# Nanobody substitutions against signal recognition particle 19 kDa protein

The target was the signal recognition particle 19 kDa protein from Thermoprotei.

Target sequence: MGGSKRVVVVWPQYLDLTLPRRLGRKLPKNYSVAKPTLDELVSACKELKLECVAERDAKYCRTWYLGGSGRIIIHVSDDVRKLDLLKALSNKIRELRAMSSRSLPRSER

Starting nanobody, numbered sequentially rather than by an antibody scheme: QVQLVESGGGLVQAGGSLRLSCAASGFTISGLYMAWYRQAPGKEREWVAAILGSGSSTKYADSVKGRFTISRDNAKNTVYLQMNSLKPEDTAVYYCYVLIRGSYWGQGTQVTVSA

Backbone model:
């Protein structure tokens, strides 16, 4: 792409509506999803056509005592704001969850 | 209410160009993931191009890379698809897409490329 690239680390806790901000949530609750999983983040990243790598053994520092969640490493251009990226990931997870429970208008009929 | 309205489709000869527009209303497009999809007769809807951020983070399907350019104008709340070197295989209904708490689609605009 045309601009400089940078790396953004995204933890599932960033999008988790069940966590308070002090435990890592970065989005307002109305943009968050309940207990997002690493696999959901990976699927969302692929659907958004982003370059990402999963680190499945990673433990988030504020919730390590609850077990490891993993994280994803995303390569984006410098013009992508982290908040916009997190919103896109969270919204895509919400869409993917809805797809598992009903028909989509695109290609599933 | 979220609304996307595509325009700029039409009939064009192979090798020609078209510029599609997607005017958004009911929300501000700045920073959102937006994309173009297309659906040819008898085929599944396929992703064509996407944009995230202010304009440098764009992605294209292999079949259109180098020929199509997605862009956005935040002041006009509009996303564009510049289509150059058009081929008959590009004939499809083109849909604008936004991801904002759910997926929203425009009604589509027909692009027909004659041999």
């Amino acid at each position: 792409m045309g601009g400089s690239k940078r790396v953004v680390v995204v933890w599932p806790q960033y999008l988790d509506l069940t966590l308070p901000r002090r435990l890592g949530r970065k989005l307002p609750k109305n943009y968050s999803v309940a207990k997002p999983t690493l696999d959901e983040l990976v699927s969302a990243c692929k659907e958004l056509k982003l370059e990402c790598v999963a680190e499945r053994d990673a433990k988030y520092c504020r919730t390590w005592y609850l077990g490891g969640s993993g994280r994803i490493i995303i390569h984006v251009s410098d013009d992508v704001r982290k908040l916009d990226l997190l919103k896109a990931l969270s919204n895509k997870i919400r869409e993917l969850r809805a797809m598992s429970s009903r028909s989509l208008p695109r290609s599933e009929r | 209410q979220v609304q996307l309205v595509e325009s700029g489709g039409g009939l064009v000869q192979a090798g020609g160009s078209l510029r599609l527009s997607c005017a958004a209303s009911g929300f501000t497009i700045s920073g959102l993931y937006m994309a173009w999809y297309r659906q040819a007769p008898g085929k599944e809807r396929e992703w064509v191009a996407a944009i995230l951020g202010s304009g440098s983070s764009t992605k294209y399907a292999d079949s259109v890379k180098g020929r199509f350019t997605i862009s956005r104008d935040n002041a006009k709340n509009t996303v564009y698809l510049q289509m150059n070197s058009l081929k008959p295989e590009d004939t499809a209904v083109y849909y604008c897409y936004v991801l904002i708490r759910g997926s929203y689609w425009g009604q589509g605009t027909q692009v027909t490329v004659s041999a």

All structures and binding outcomes here are predictions from modeled complexes, not measurements.

## K59D

The K59D variant ranked lower than the starting sequence. In the binder's CDR2, K59 had packed against target K49 while lying near the like charge of target K5. Aspartate might seem a better partner for these lysines, yet the variant had no reliable docked arrangement. Lysine's long hydrocarbon stem may have been worth more than relief from repulsion.

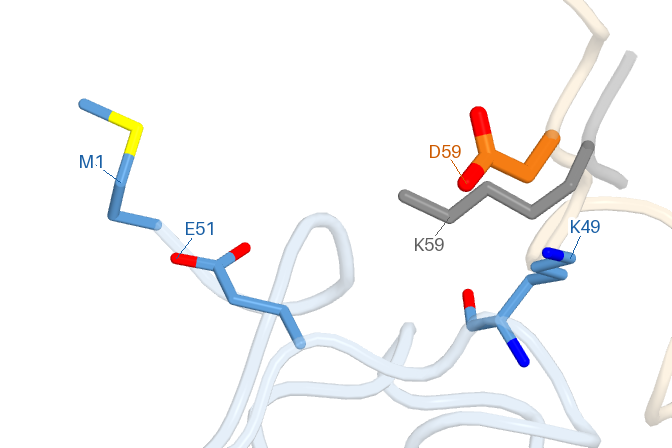
K59D is shown with target M1, K49 and E51, with the old side chain gray, the new one orange and target residues blue. These views use one predicted model apiece and draw its polar contacts as dashes; the discussion ignores those that don't recur across predictions.

## T58K

T58K left the ranking about where it was. Neither threonine nor lysine at this CDR2 position kept a lasting contact with the target, which probably explains why extra length and a positive charge mattered little. The parent sequence, meaning the best design so far, stayed the same.

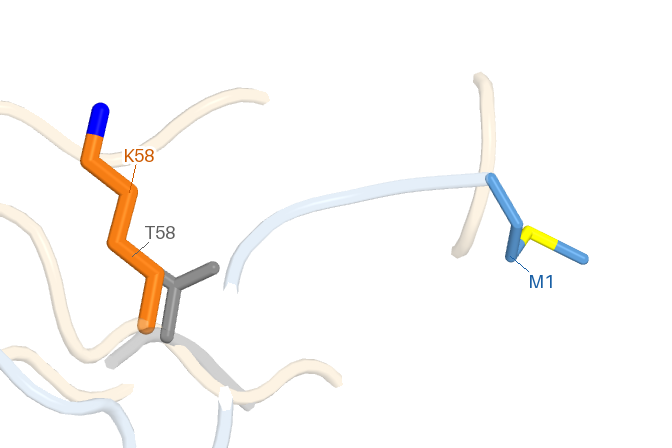
T58K is shown with target M1.

## G31K

G31K produced a far poorer predicted binder. The binder's G31, in CDR1, had only grazed D84 on a target helix. Lysine could in principle pair with that acid, but the complex could no longer be modeled with confidence. So faint a contact does not explain the loss; the loop may have needed glycine's small size or backbone freedom.

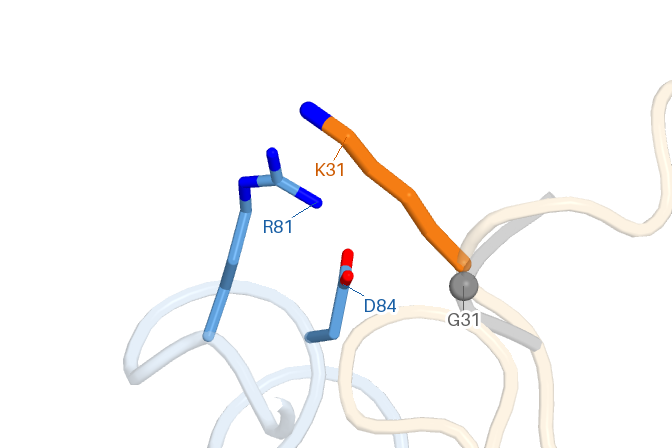
G31K, with the variant laid onto the earlier design's pose, is shown with target R81 and D84.

## I100N

The I100N variant ranked higher and became the parent sequence. Both isoleucine and asparagine at this CDR3 position merely brushed target N91, so their contacts do not account for the gain. One possibility is that a polar amide suited a largely unburied position better than a hydrophobic side chain did.

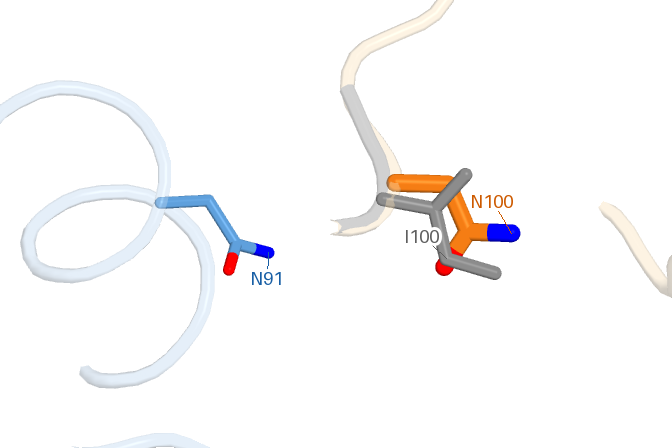
I100N is shown with target N91.

## Y97N

Y97N was predicted to be very harmful. In the parent sequence, Y97 of CDR3 hydrogen-bonded to K92 and E95 on a target helix, a job suited to a hydroxyl that can both donate and accept. With asparagine, the binder's placement became uncertain. Asparagine also forms hydrogen bonds, but it probably lacked the reach provided by tyrosine's ring.

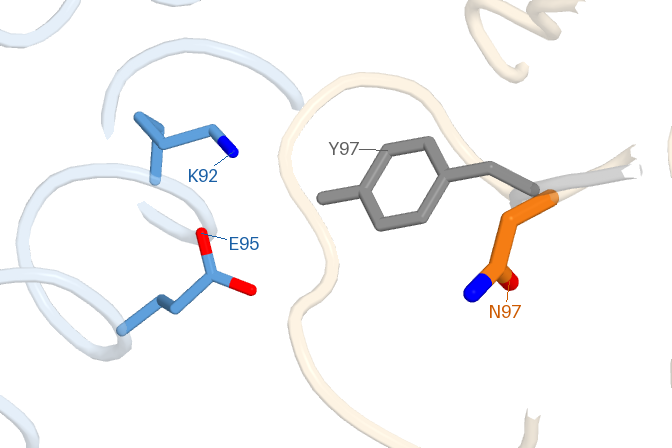
Y97N, with the variant laid onto the earlier design's pose, is shown with target K92 and E95.

## Y33L

With Y33L, the design ranked much lower. The binder's Y33, in CDR1, had rested against the target's helical residue L48 and hydrogen-bonded to its backbone. The leucine variant gave no dependable model of the complex. Leucine is hydrophobic, but it has neither a broad ring nor a polar group, so it presumably could replace only part of that interaction.

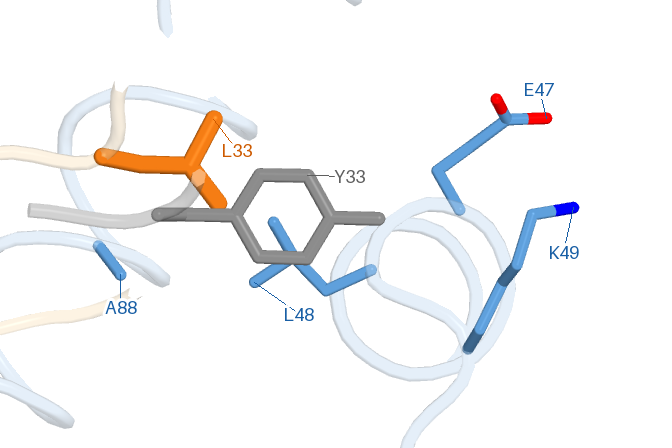
Y33L is shown with target E47, L48, K49 and A88.

## Y33I

Y33I was a far poorer predicted binder than the parent sequence. Isoleucine branches closer to the backbone than leucine and likewise has no side-chain hydrogen-bond donor. Tyrosine's packing and bond to target L48 gave way to an uncertain docking, suggesting that a different aliphatic shape did not supply what was missing.

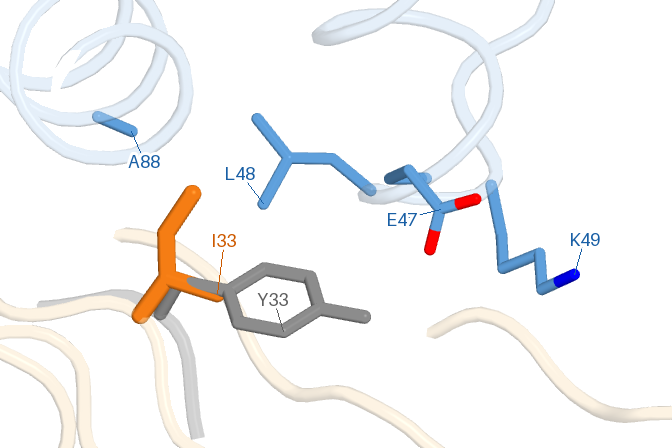
Y33I is shown with target E47, L48, K49 and A88.

## Y33H

The ranking fell sharply with Y33H. Histidine offers an aromatic ring and a hydrogen-bond donor, yet the binder found no convincing position on the target. Its ring is smaller and more polar than tyrosine's, and it may have been unable to cover target L48 while also reaching that residue's backbone.

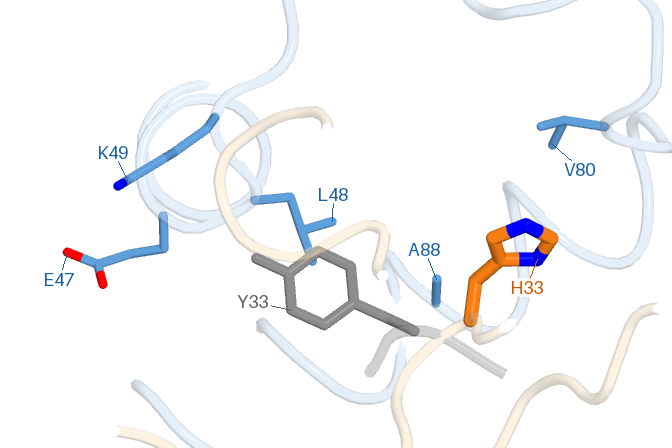
Y33H is shown with target E47, L48, K49, V80 and A88.

## Y33G

Y33G was predicted to do severe harm. Glycine removed the entire side chain that had packed and hydrogen-bonded at target L48, and the modeled docking became unreliable. The likely cost was a gap in the interface, perhaps compounded by a floppier CDR1. The parent sequence still carried Y33.

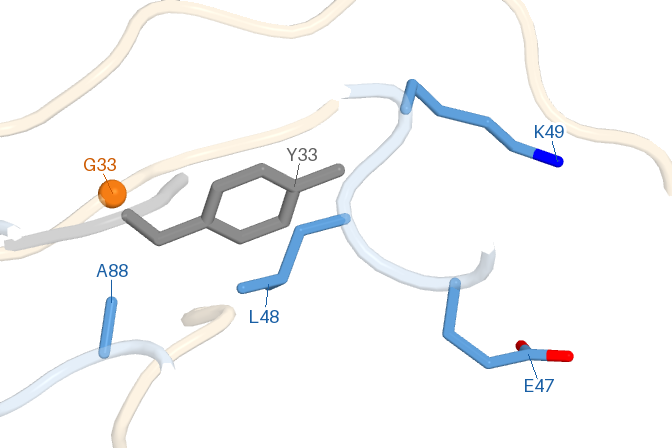
Y33G, with the variant laid onto the earlier design's pose, is shown with target E47, L48, K49 and A88.

## L52S

The L52S variant ranked far below the parent sequence. The binder's L52, in CDR2, had lain against V80 in a target loop, whereas the serine variant could not be placed with any assurance. A small hydroxyl-bearing side chain buries little of a neighboring valine, so lost hydrophobic contact is a plausible cause.

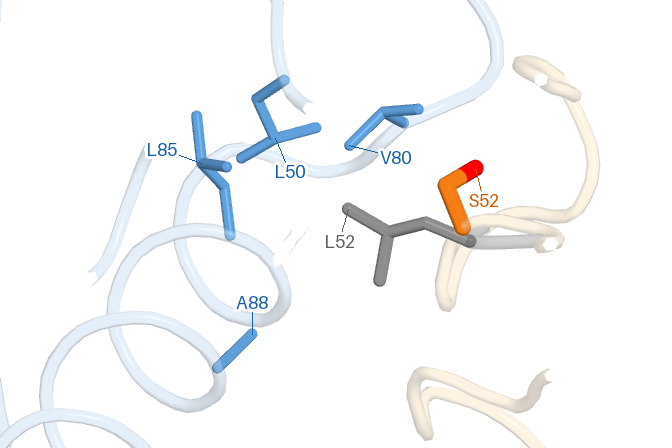
L52S, with the variant laid onto the earlier design's pose, is shown with target L50, V80, L85 and A88.

## Y33W

Y33W gave a better predicted binder and was carried forward alongside I100N. Like tyrosine, tryptophan packed against target L48 and hydrogen-bonded to its backbone. The kinds of contact were unchanged, but the larger indole, with its own NH donor, may have made them more effectively. Together with the smaller replacements, this suggested that position 33 needed both a broad ring and a far-reaching donor.

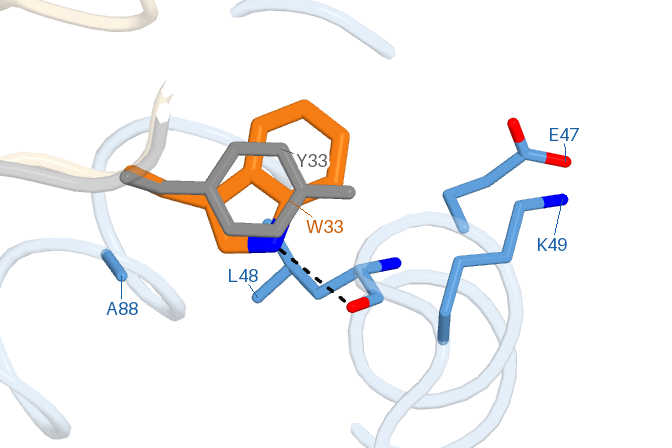
Y33W is shown with target E47, L48, K49 and A88.

## L99F

L99F was predicted to be strongly harmful. In CDR3, L99 had nestled against target N91 and K92, where lysine's stem offers some nonpolar surface. Phenylalanine preserved hydrophobicity but left the binding arrangement in doubt. Its longer, rigid side chain may not have fitted against this stretch of helix.

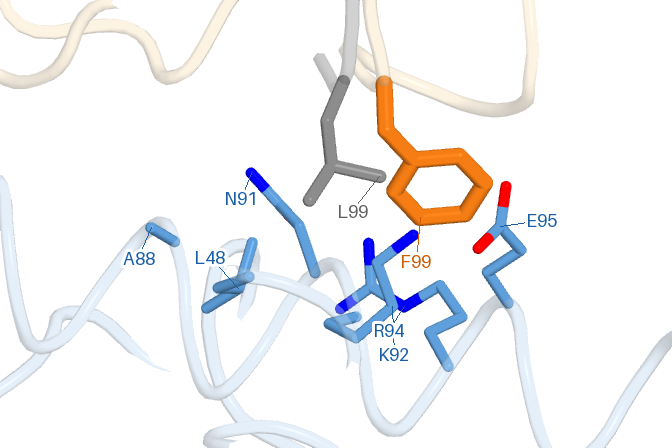
L99F, with the variant laid onto the earlier design's pose, is shown with target L48, A88, N91, K92, R94 and E95.

## L52F

L52F ranked higher and joined Y33W and I100N in the parent sequence. Leucine had packed only against target V80, while phenylalanine kept that contact and extended to D84, L85 and A88 on the adjacent helix. Elsewhere, binder S54 gained a backbone-to-backbone hydrogen bond with target D79, and binder L99 gained packing against target A88.

The ring probably filled a mostly hydrophobic patch that leucine covered in part and serine could not cover. The same leucine-to-phenylalanine change thus had opposite outcomes at positions 52 and 99, likely reflecting the space available at each.

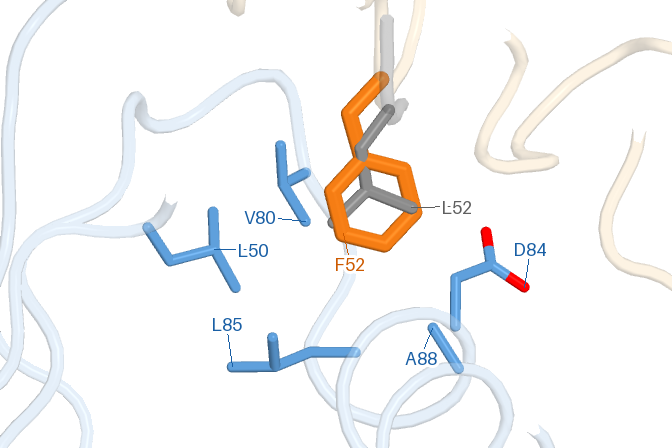
L52F is shown with target L50, V80, D84, L85 and A88.

## S54T

S54T was predicted to be harmless, though no improvement, and was not kept. In CDR2, S54 hydrogen-bonded to the target's loop residue D79 through both backbone and side chain. Threonine reproduced those bonds, as might be expected from its shared hydroxyl, and its extra methyl group added no new contact.

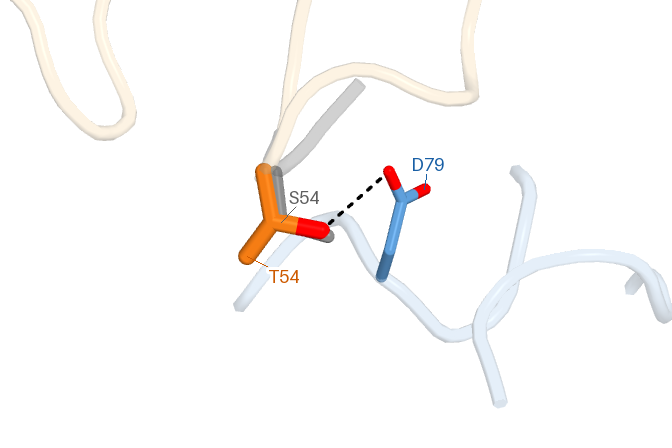
S54T is shown with target D79.

## W33Y

Reverting with W33Y made a poorer predicted binder, so W33 stayed. Tyrosine still packed against target L48, but it lacked tryptophan's hydrogen bond to that residue's backbone. Binder S54 also lost its backbone-to-backbone bond with target D79. Tryptophan's advantage therefore held with F52 present, and it may have extended to how the neighboring CDR2 sat on the target.

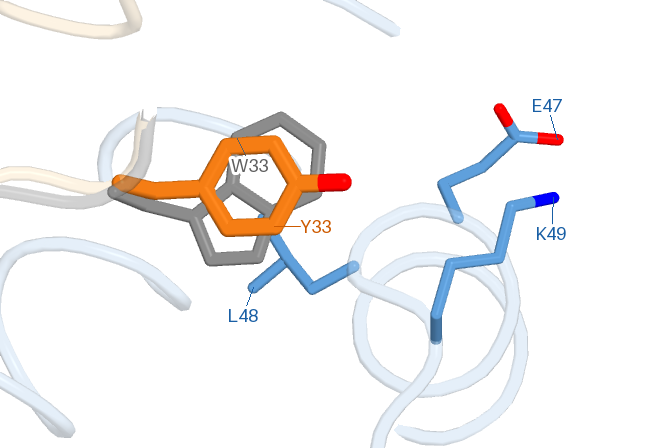
W33Y is shown with target E47, L48 and K49.

## R101W

The R101W variant ranked much lower. The binder's R101, in CDR3, had hydrogen-bonded to the backbone of target N30 and packed against target Y31. Tryptophan made neither contact and only skimmed target N91, while binder L99 lost its packing against target A88. The bulky ring may have disturbed the way CDR3 met the target.

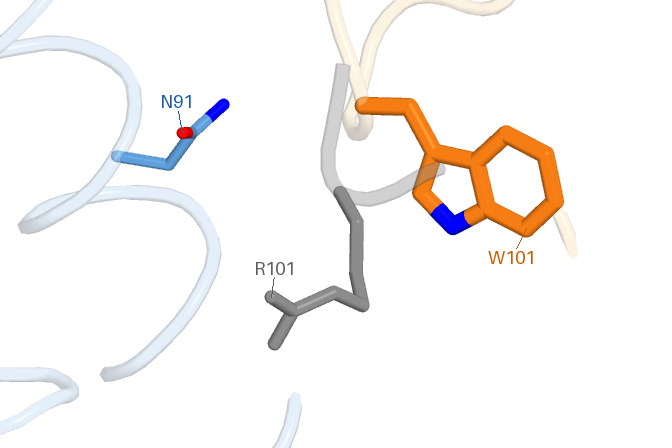
R101W, with the old binder laid onto the new pose, is shown with target N91.

## R101D

R101D ranked about level with the parent sequence, which kept R101. Aspartate gave up arginine's hydrogen bond and packing, making only light contact with target Y31, N91 and R94. Meanwhile, binder N100 gained a backbone hydrogen bond to target N91, and binder S54 gained packing against target D79, which may have compensated.

Since reversing the charge was tolerated, arginine's contacts appeared dispensable. The tryptophan result was therefore more plausibly a matter of bulk or hydrophobicity than of losing those contacts.

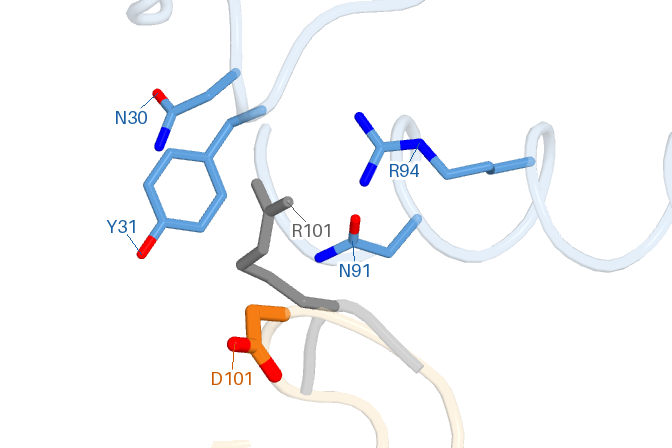
R101D is shown with target N30, Y31, N91 and R94.

## S54F

S54F made no appreciable difference to the ranking and was not adopted. Phenylalanine lost serine's side-chain hydrogen bond and its backbone-to-backbone bond with target D79. It retained another backbone hydrogen bond to D79 and added packing against target R81. The new packing may have offset the losses, and with threonine also tolerated, the position seemed fairly permissive.

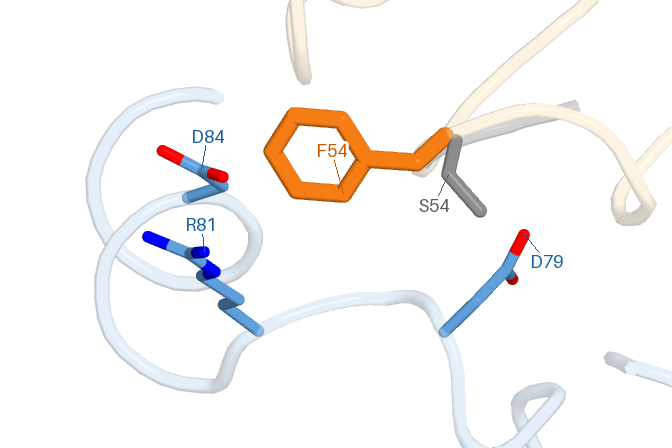
S54F is shown with target D79, R81 and D84.

## The final design

The best design carried Y33W, L52F and I100N. It was a far better predicted binder than the starting nanobody, and its interface was modeled with confidence.

Final sequence: QVQLVESGGGLVQAGGSLRLSCAASGFTISGLWMAWYRQAPGKEREWVAAIFGSGSSTKYADSVKGRFTISRDNAKNTVYLQMNSLKPEDTAVYYCYVLNRGSYWGQGTQVTVSA

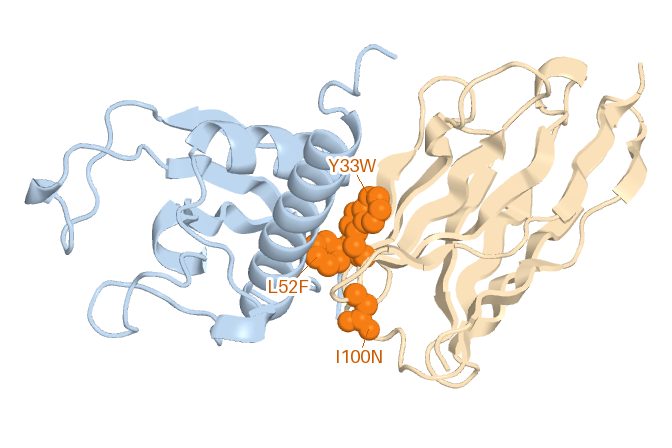
The whole final complex is shown with the target pale blue, the binder pale orange and the side chains that differ from the start as orange spheres.

## What the predictions favor against this target

The predictions favored large aromatic side chains at two binder positions. Position 33 did best with tryptophan, which covered target L48 and hydrogen-bonded to its backbone. Position 52 did best with phenylalanine, spanning target V80, D84, L85 and A88. Smaller side chains fared worse at both.

Along the target helix bearing A88 through E95, the models favored a long hydrogen-bonding side chain, Y97, for target K92 and E95, and a medium aliphatic one, L99, against target A88, N91 and K92. Binder S103 also bonded to target E95 but was not varied. Asparagine was preferred to isoleucine at position 100, for reasons the contacts left open.

Binder residues 54 to 56 held target D79 largely through backbone hydrogen bonds, and position 54 accepted different side chains. Binder K59 and the unvaried framework residue W47 packed against target K49. Position 58 tolerated lysine, and position 101 tolerated aspartate.

The predictions argued against shrinking positions 33, 52 or 97, and against phenylalanine at 99 or tryptophan at 101. They also discouraged G31K and K59D, where placing an opposite charge near a target residue was not enough to improve the design.